# Mutating a minibinder against the co-chaperone HscB

The binder covered a mixed surface on the HscB homolog from Sutterellaceae: an N-terminal loop and neighboring helices, where aliphatic and aromatic side chains lay among charged ones. All structures and binding outcomes described here came from a predictive model, and none was measured.

Target sequence: MADKLDMFQLLGVPRKFRVDQKALDEGYRRVELQVHPDRFASATPAMKRVAEQWSQRANEALSTLSDPLKRAVYLCESAGFPVNAENNTRMPVDFLMQQMEWREKFEAGKNSPEALAKLASVVQEEKTALVDRLAALLDDEQSPEKAVSEVRRLMFVDKMARDIAAAIHQ

Starting minibinder, 63 residues: MARVRRRERRVLREFTPRQRRIARREFRIIVRILEEDDGVTEEDREMALDLWVIFMRRIFRNQ

Folding the sequences together gives this model.
Amino acid sequence: MADKLDMFQLLGVPRKFRVDQKALDEGYRRVELQVHPDRFASATPAMKRVAEQWSQRANEALSTLSDPLKRAVYLCESAGFPVNAENNTRMPVDFLMQQMEWREKFEAGKNSPEALAKLASVVQEEKTALVDRLAALLDDEQSPEKAVSEVRRLMFVDKMARDIAAAIHQ
Amino acid sequence: MARVRRRERRVLREFTPRQRRIARREFRIIVRILEEDDGVTEEDREMALDLWVIFMRRIFRNQ
Repeated sequence: MADKLDMFQLLGVPRKFRVDQKALDEGYRRVELQVHPDRFASATPAMKRVAEQWSQRANEALSTLSDPLKRAVYLCESAGFPVNAENNTRMPVDFLMQQMEWREKFEAGKNSPEALAKLASVVQEEKTALVDRLAALLDDEQSPEKAVSEVRRLMFVDKMARDIAAAIHQ
Repeated sequence: MARVRRRERRVLREFTPRQRRIARREFRIIVRILEEDDGVTEEDREMALDLWVIFMRRIFRNQ
């Protein structure tokens, strides 16, 4: 891990959970300007693949760092703390009970736009709280080991949020 | 080839030991991609070096 080019370095932004989206976009644009196909119009296929690999890495960095969940996973794992390690996958009972309650409300109300909107608001509030806690753990306390459990909670909450969003757009 | 290697070594002196290890790893990745095809030319290697230099300098300038 120590000798790998970091995604934050690639886009030229500070290695933090709290990011400026405009800075991420600007860093992405700077890479794309150097590897734009016009620069390699007469290059060999091998050299075009070199440029394409840089473009692909920039795309992946932007996608990862623009999403709070993916960004937190990256920060934890690149610091040496895998999120899905076997010995660190237990979830507290009270959190699991909350997730079961949300799932039941979702199924019972999935044909009601009002019920879905109400549940979406509750889930979004929890997602925001988790993101705020992750920012404190990763940036203020610099404790990626402690952040792993919050990242796993965010995975569940984010999945519920996506399921609700999909149901609203059906 | 000797010219590309000499230039690579010169650029690496601009970096800290850790940055140099990262930059060498990045250059090896590029070379591997180039050498997957028959007929890689010295011009290809020089172009890849130019790209590598641009990126390494930009990335490490903000360190």

The binder's second helix ran from target Asp3 and Leu5 toward Arg49 and Val50. Its third helix lay across target Val31, Val35, Phe40, Met47 and Trp54. Each variant was made from the best design so far, called the template, and compared with it.

## 1. Arg18Trp and Glu26Leu

Arg18Trp with Glu26Leu, both in the second helix, was predicted to diminish binding sharply. The model could not place this variant reliably. Binder Arg18 had only grazed the target, whereas Glu26 had formed a salt bridge with target Arg57. Losing that pair is a plausible cause, though neither mutation was isolated.

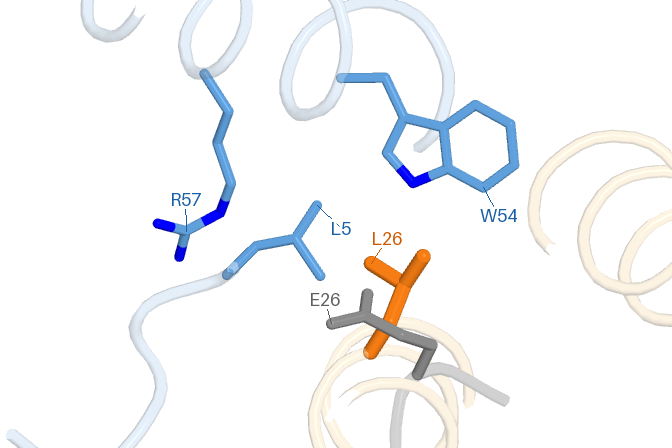
Glu26Leu near target Leu5, Trp54 and Arg57, with the old side chain gray, the new one orange and target residues blue. Each close-up shows one of several predicted models, with close polar atoms joined by dashes; the text follows the consensus of the predictions, so the two can differ.

## 2. Arg21Tyr

The Arg21Tyr variant was predicted to bind more weakly. Tyrosine still rested against target Asp3, but a neutral ring could not keep arginine's salt bridge. Binder Arg25 also lost contact with target Lys4, so the cost may have involved accommodating the ring as well as losing charge.

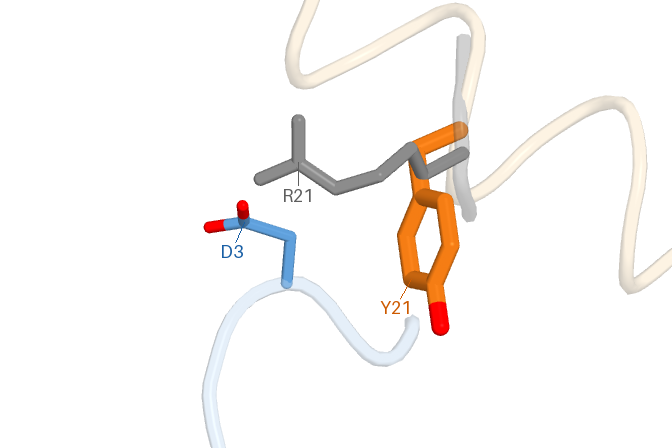
Arg21Tyr beside target Asp3.

## 3. Ile54Phe and Arg58Leu

Ile54Phe with Arg58Leu, both in the third helix, was a predicted gain, and both were carried forward. Phenylalanine kept isoleucine's contact with target Gln34. Binder Arg58 had sat near the likewise positive target Arg30, and leucine packed against that residue instead. Relief of repulsion may have helped, but so may the larger ring.

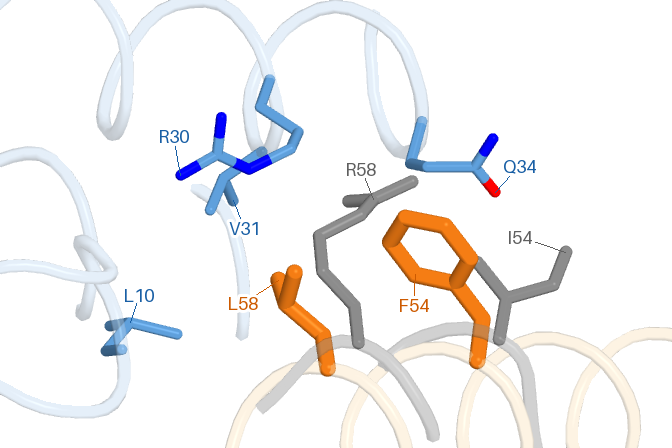
Arg58Leu and Ile54Phe with target Leu10, Arg30, Val31 and Gln34.

## 4. Phe55Gln

Phe55Gln was strongly disfavored by the calculation. The third-helix phenylalanine had nestled among target Val31, Val35 and Trp54, and glutamine kept only the tryptophan contact. Binder Leu51 also left target Phe40 and Ala51. A polar amide was probably a poor replacement for the ring in this hydrophobic patch.

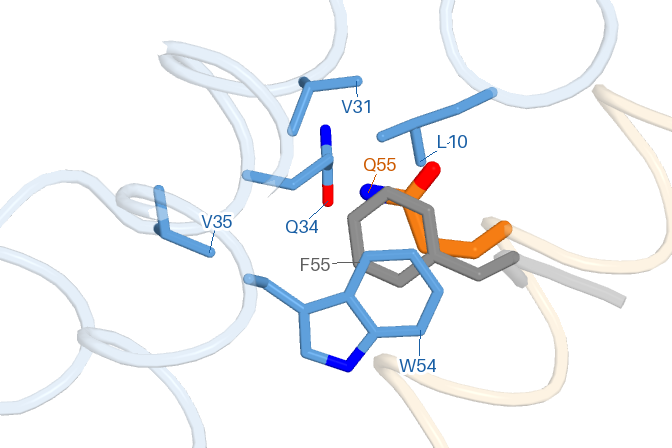
Phe55Gln among target Leu10, Val31, Gln34, Val35 and Trp54.

## 5. Glu36Asp and Leu51Lys

Glu36Asp with Leu51Lys was far less likely to bind, by the model, and no dependable binding arrangement emerged. Binder Glu36 had paired with target Arg49, while Leu51 had sat among target Val35, Phe40, Met47 and Ala51. Burying a charge there seems more damaging than shortening an acid, although either could have contributed.

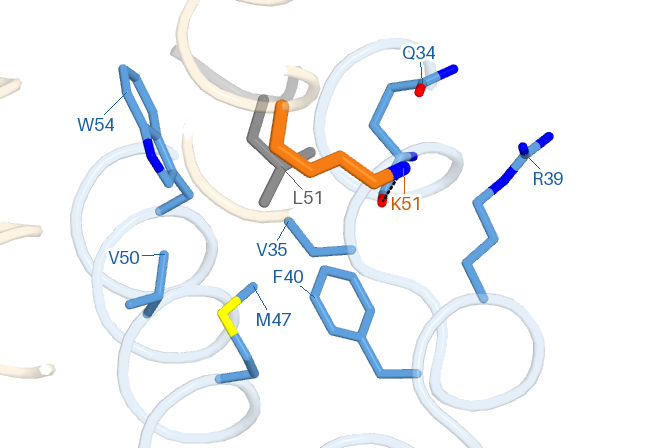
Leu51Lys near target Val35, Phe40, Met47 and Trp54.

## 6. Leu51Gln and Asn62Gln

Leu51Gln with Asn62Gln gave a large predicted loss. Binder Gln51 touched target Phe40, Met47 and Trp54 but gave up Val35 and Ala51. Binder position 62, in the terminal loop, merely brushed target Gly12 before and after. This suggests that even uncharged polarity was costly at position 51.

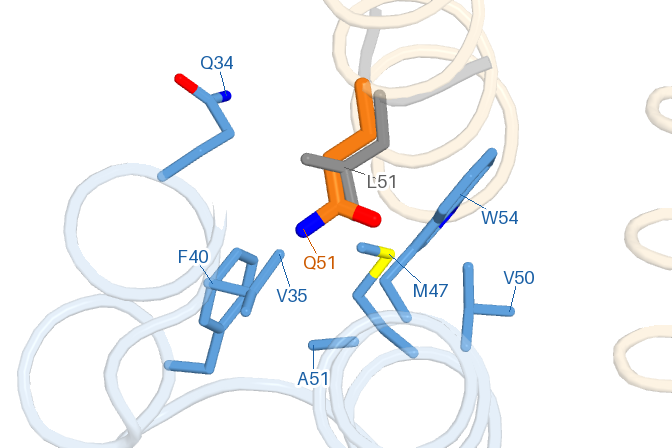
Leu51Gln with target Val35, Phe40, Met47, Ala51 and Trp54.

## 7. Ile33Thr and Phe55Tyr

Ile33Thr with Phe55Tyr was predicted to bind much more weakly. Both positions kept their packing partners and added hydrogen bonds, including threonine's to target Gln53 and tyrosine's to the backbone of target Val31. However, binder Leu51 lost target Phe40 and Ala51. The new bonds may not have repaid the disturbed packing and the cost of stripping water from hydroxyl groups.

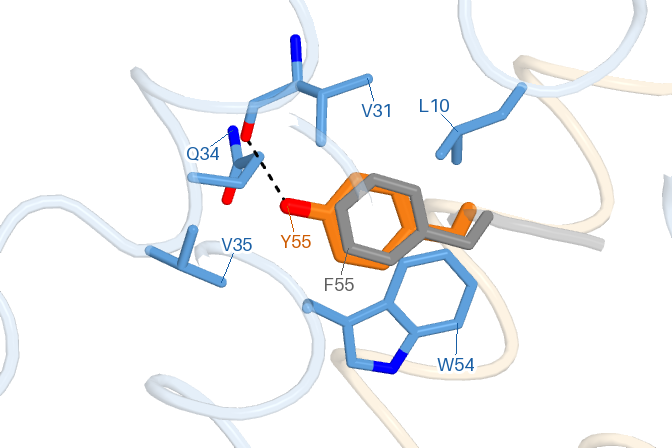
Phe55Tyr among target Val31, Gln34, Val35 and Trp54.

## 8. Arg18Leu and Ile22His

Arg18Leu with Ile22His left predicted binding about the same, so the template stayed. Leucine lost the salt bridge that binder Arg18 made with target Asp3 in this template. Histidine traded packing against target Asp3, Lys4 and Leu5 for a hydrogen bond to the Ala2 backbone. Contacts with this loop appeared exchangeable.

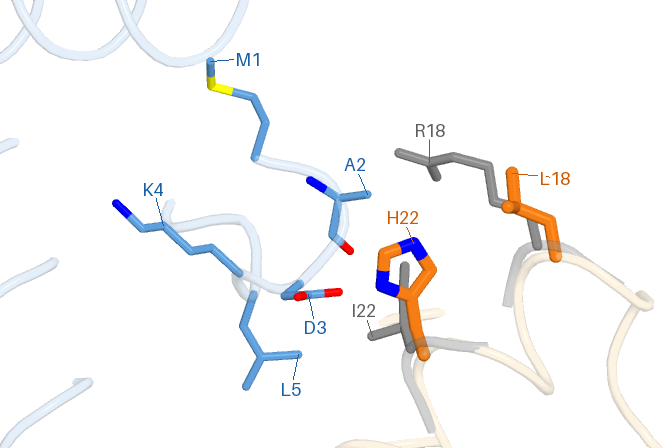
Ile22His and Arg18Leu along target Met1 through Leu5.

## 9. Ile59Ala

Ile59Ala was predicted to boost binding and joined the template. Near the end of the third helix, isoleucine had touched target Leu5, Gln9, Leu10 and Trp54, whereas alanine kept only Gln9. Elsewhere, binder Ile30 gained target Trp54 as binder Met56 lost it, and binder Phe54 reached target Arg30. The smaller side chain may have let the helices settle better.

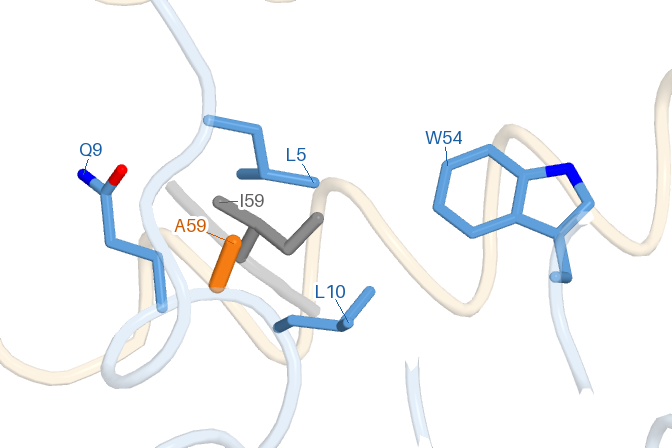
Ile59Ala beside target Leu5, Gln9, Leu10 and Trp54.

## 10. Ile22Glu and Met47Gly

Ile22Glu with Met47Gly made little predicted difference and was not kept. Glutamate stayed against target Asp3, left Lys4 and Leu5, and hydrogen-bonded to Gln9. Glycine surrendered nearly all of the binder methionine's contact with target Phe40, Ala43 and Met47. That packing was apparently dispensable, or offset by the new contacts.

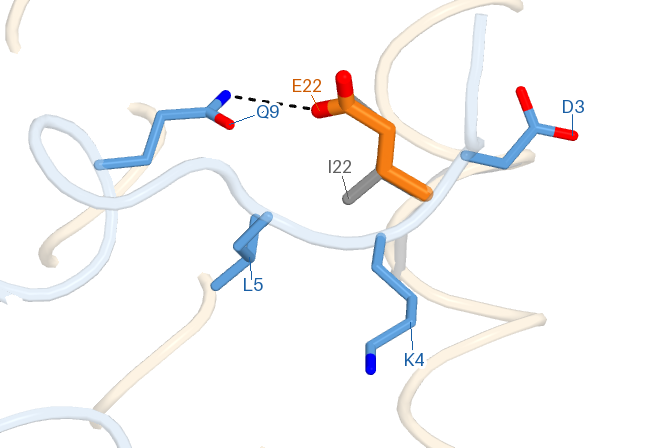
Ile22Glu near target Asp3, Lys4, Leu5 and Gln9.

## 11. Arg45Gln

Arg45Gln was neither favored nor disfavored by the calculation, leaving the template unchanged. Neither side chain at this third-helix position made lasting contact with the target, which probably explains the indifference.

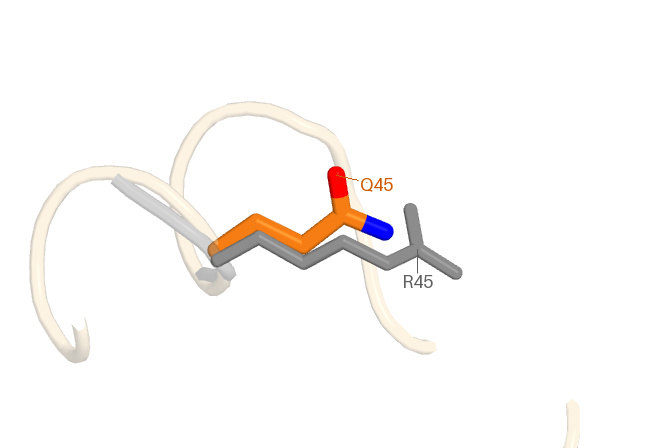
Arg45Gln, with no target residue close enough to draw.

## 12. Arg21Thr and Ile33Gln

Arg21Thr with Ile33Gln was predicted to bind about as well as the template, which was retained. Threonine lost the salt bridge to target Asp3. Glutamine exchanged packing on target Arg49 and Val50 for a hydrogen bond to Gln53. Unless the mutations offset each other, the missing bridge alone would not explain the earlier Arg21Tyr result.

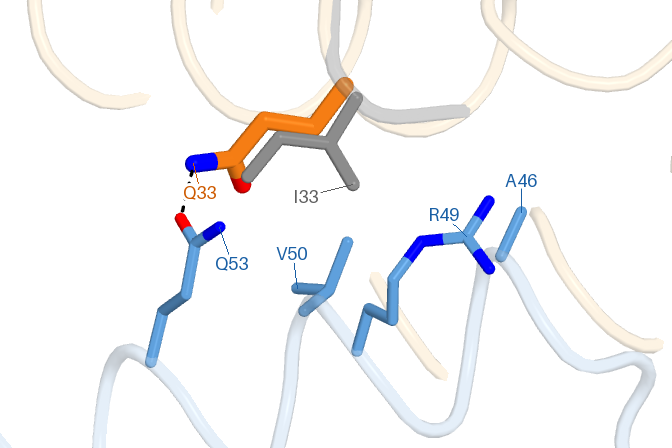
Ile33Gln with target Ala46, Arg49, Val50 and Gln53.

## 13. Arg18Leu and Phe55Ile

Arg18Leu with Phe55Ile was a predicted loss. Leucine again dropped the bridge to target Asp3, while isoleucine kept target Trp54 but lost Leu10, Val31 and Val35. Because Arg18Leu had been tolerated in variant 8, Phe55Ile is the likelier cause. Hydrophobicity without the ring's reach seemed insufficient.

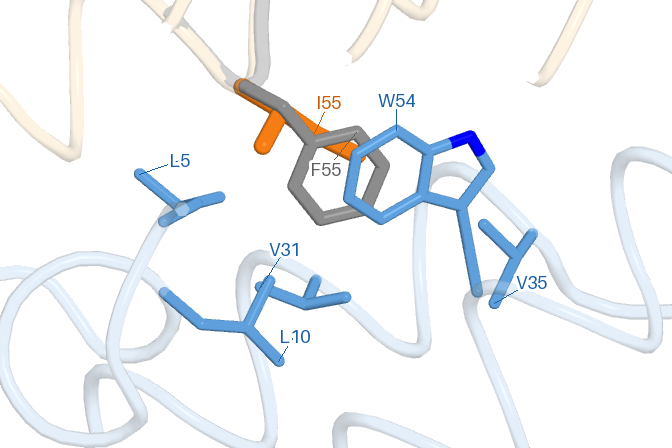
Phe55Ile among target Leu10, Val31, Val35 and Trp54.

## 14. Ile33Met and Phe55Arg

Ile33Met with Phe55Arg was predicted to diminish binding. Methionine preserved isoleucine's contacts and added target Gln53. Arginine lay against target Val31 and Trp54 and hydrogen-bonded to the Leu10 backbone, but lost Val35. Binder Leu51 also left target Phe40 and Ala51, suggesting a disturbance around the hydrophobic patch.

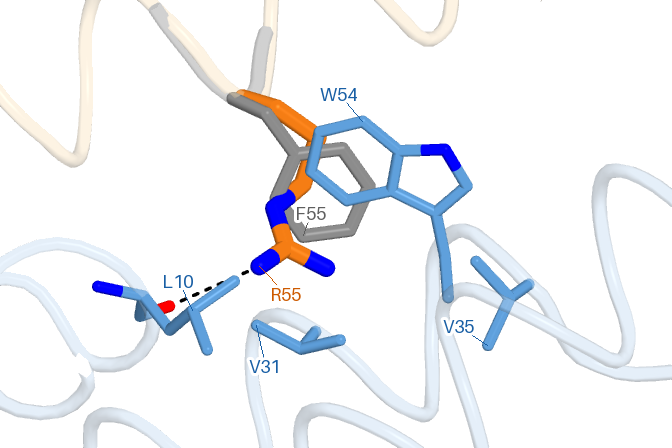
Phe55Arg beside target Leu10, Val31, Val35 and Trp54.

## 15. Leu34Met

Leu34Met was neutral in the calculation and was not adopted. From the second helix, methionine maintained contact with target Ala46 and Val50 while losing target Met47. Either nonpolar side chain seemed adequate here.

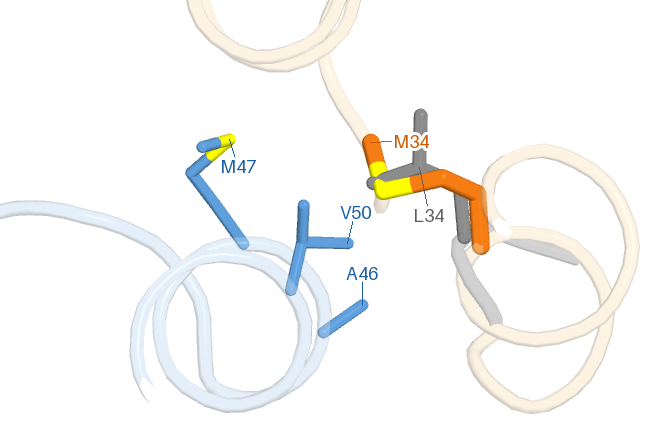
Leu34Met near target Ala46, Met47 and Val50.

## 16. Asp44Glu and Phe55Arg

Asp44Glu with Phe55Arg was less likely to bind, by the model. Glutamate reproduced aspartate's hydrogen bonds to target Thr44, whereas arginine lost the ring's packing against target Leu10 and Val35. A second loss with a different companion mutation pointed toward Phe55Arg, although it was never tested alone.

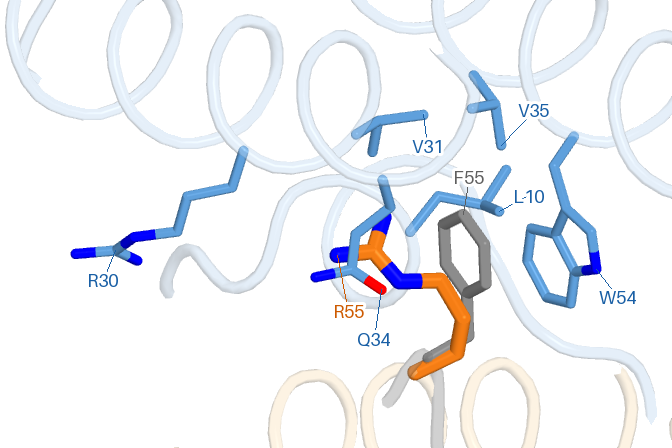
Phe55Arg with target Leu10, Arg30, Val31, Val35 and Trp54.

## 17. Arg61Val

Arg61Val left predicted binding essentially unchanged, and the template stood. Binder Arg61 had hydrogen-bonded to the backbone of target Gly12 while lying near the positive target Arg30. Valine made no persistent contact, so losing an attraction and a repulsion together may have balanced out.

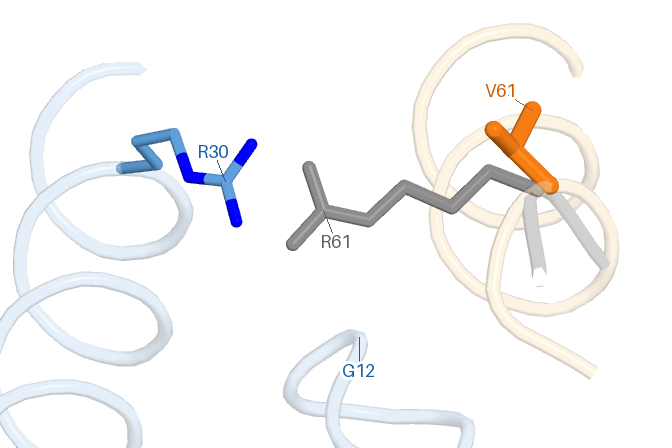
Arg61Val near target Gly12 and Arg30.

## 18. Arg21Lys and Ile29His

Arg21Lys with Ile29His brought no clear predicted gain or loss and was not kept. Lysine touched target Asp3 without arginine's salt bridge. Histidine packed against and hydrogen-bonded to target Gln53, which isoleucine had scarcely reached. The effects may have been small or may have canceled.

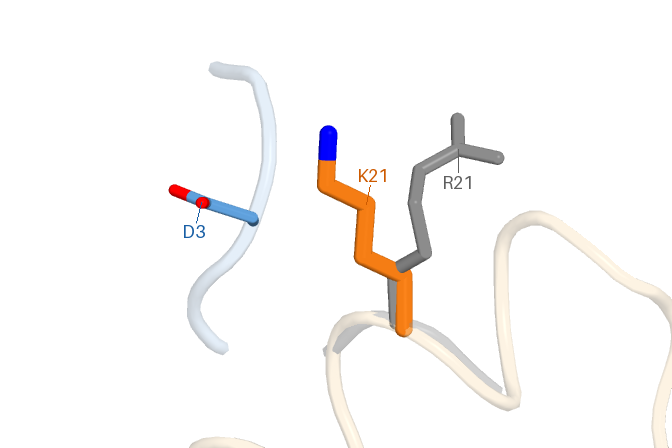
Arg21Lys beside target Asp3.

## What this target wants from a binder

The best design carried Ile54Phe, Arg58Leu and Ile59Ala, and was predicted to bind much more tightly than the start.

Final sequence: MARVRRRERRVLREFTPRQRRIARREFRIIVRILEEDDGVTEEDREMALDLWVFFMRLAFRNQ

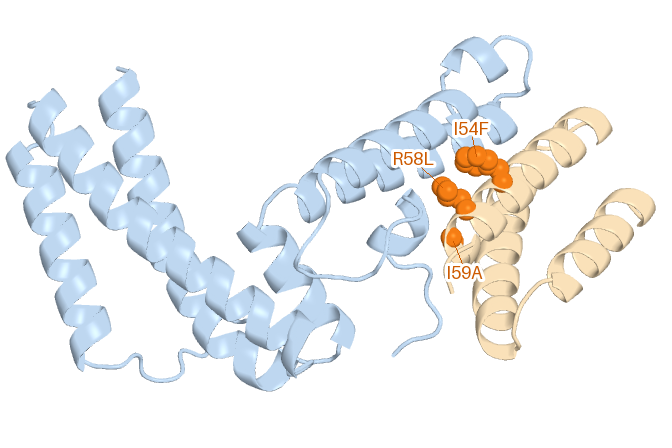
The final complex, with the target pale blue, the binder pale orange and side chains that differ from the start as orange spheres.

The predictions favored a hydrophobic center on the binder's third helix: Phe55 against target Leu10, Val31, Val35 and Trp54, and Leu51 against target Phe40 and Ala51. Every variant replacing either was disfavored, though only Phe55Gln was tested alone. The results argued against polar or charged residues at both sites, and against a shorter side chain at 55.

Nearby, the calculation preferred a small residue at binder position 59, and phenylalanine at 54 together with leucine in place of arginine at 58, near target Arg30.

Around this center, the final design kept binder Glu26 paired with target Arg57, binder Glu36 and Asp37 with target Arg49, and binder Asp44 with target Thr44, although no variant isolated their value. Binder positions 18, 21, 22, 29, 33, 34, 45, 47 and 61 each tolerated some change, but variants with a large aromatic residue at 18 or 21 were disfavored. Overall, the predictions favored preserving well-fitted nonpolar packing at the center over adding hydrogen bonds.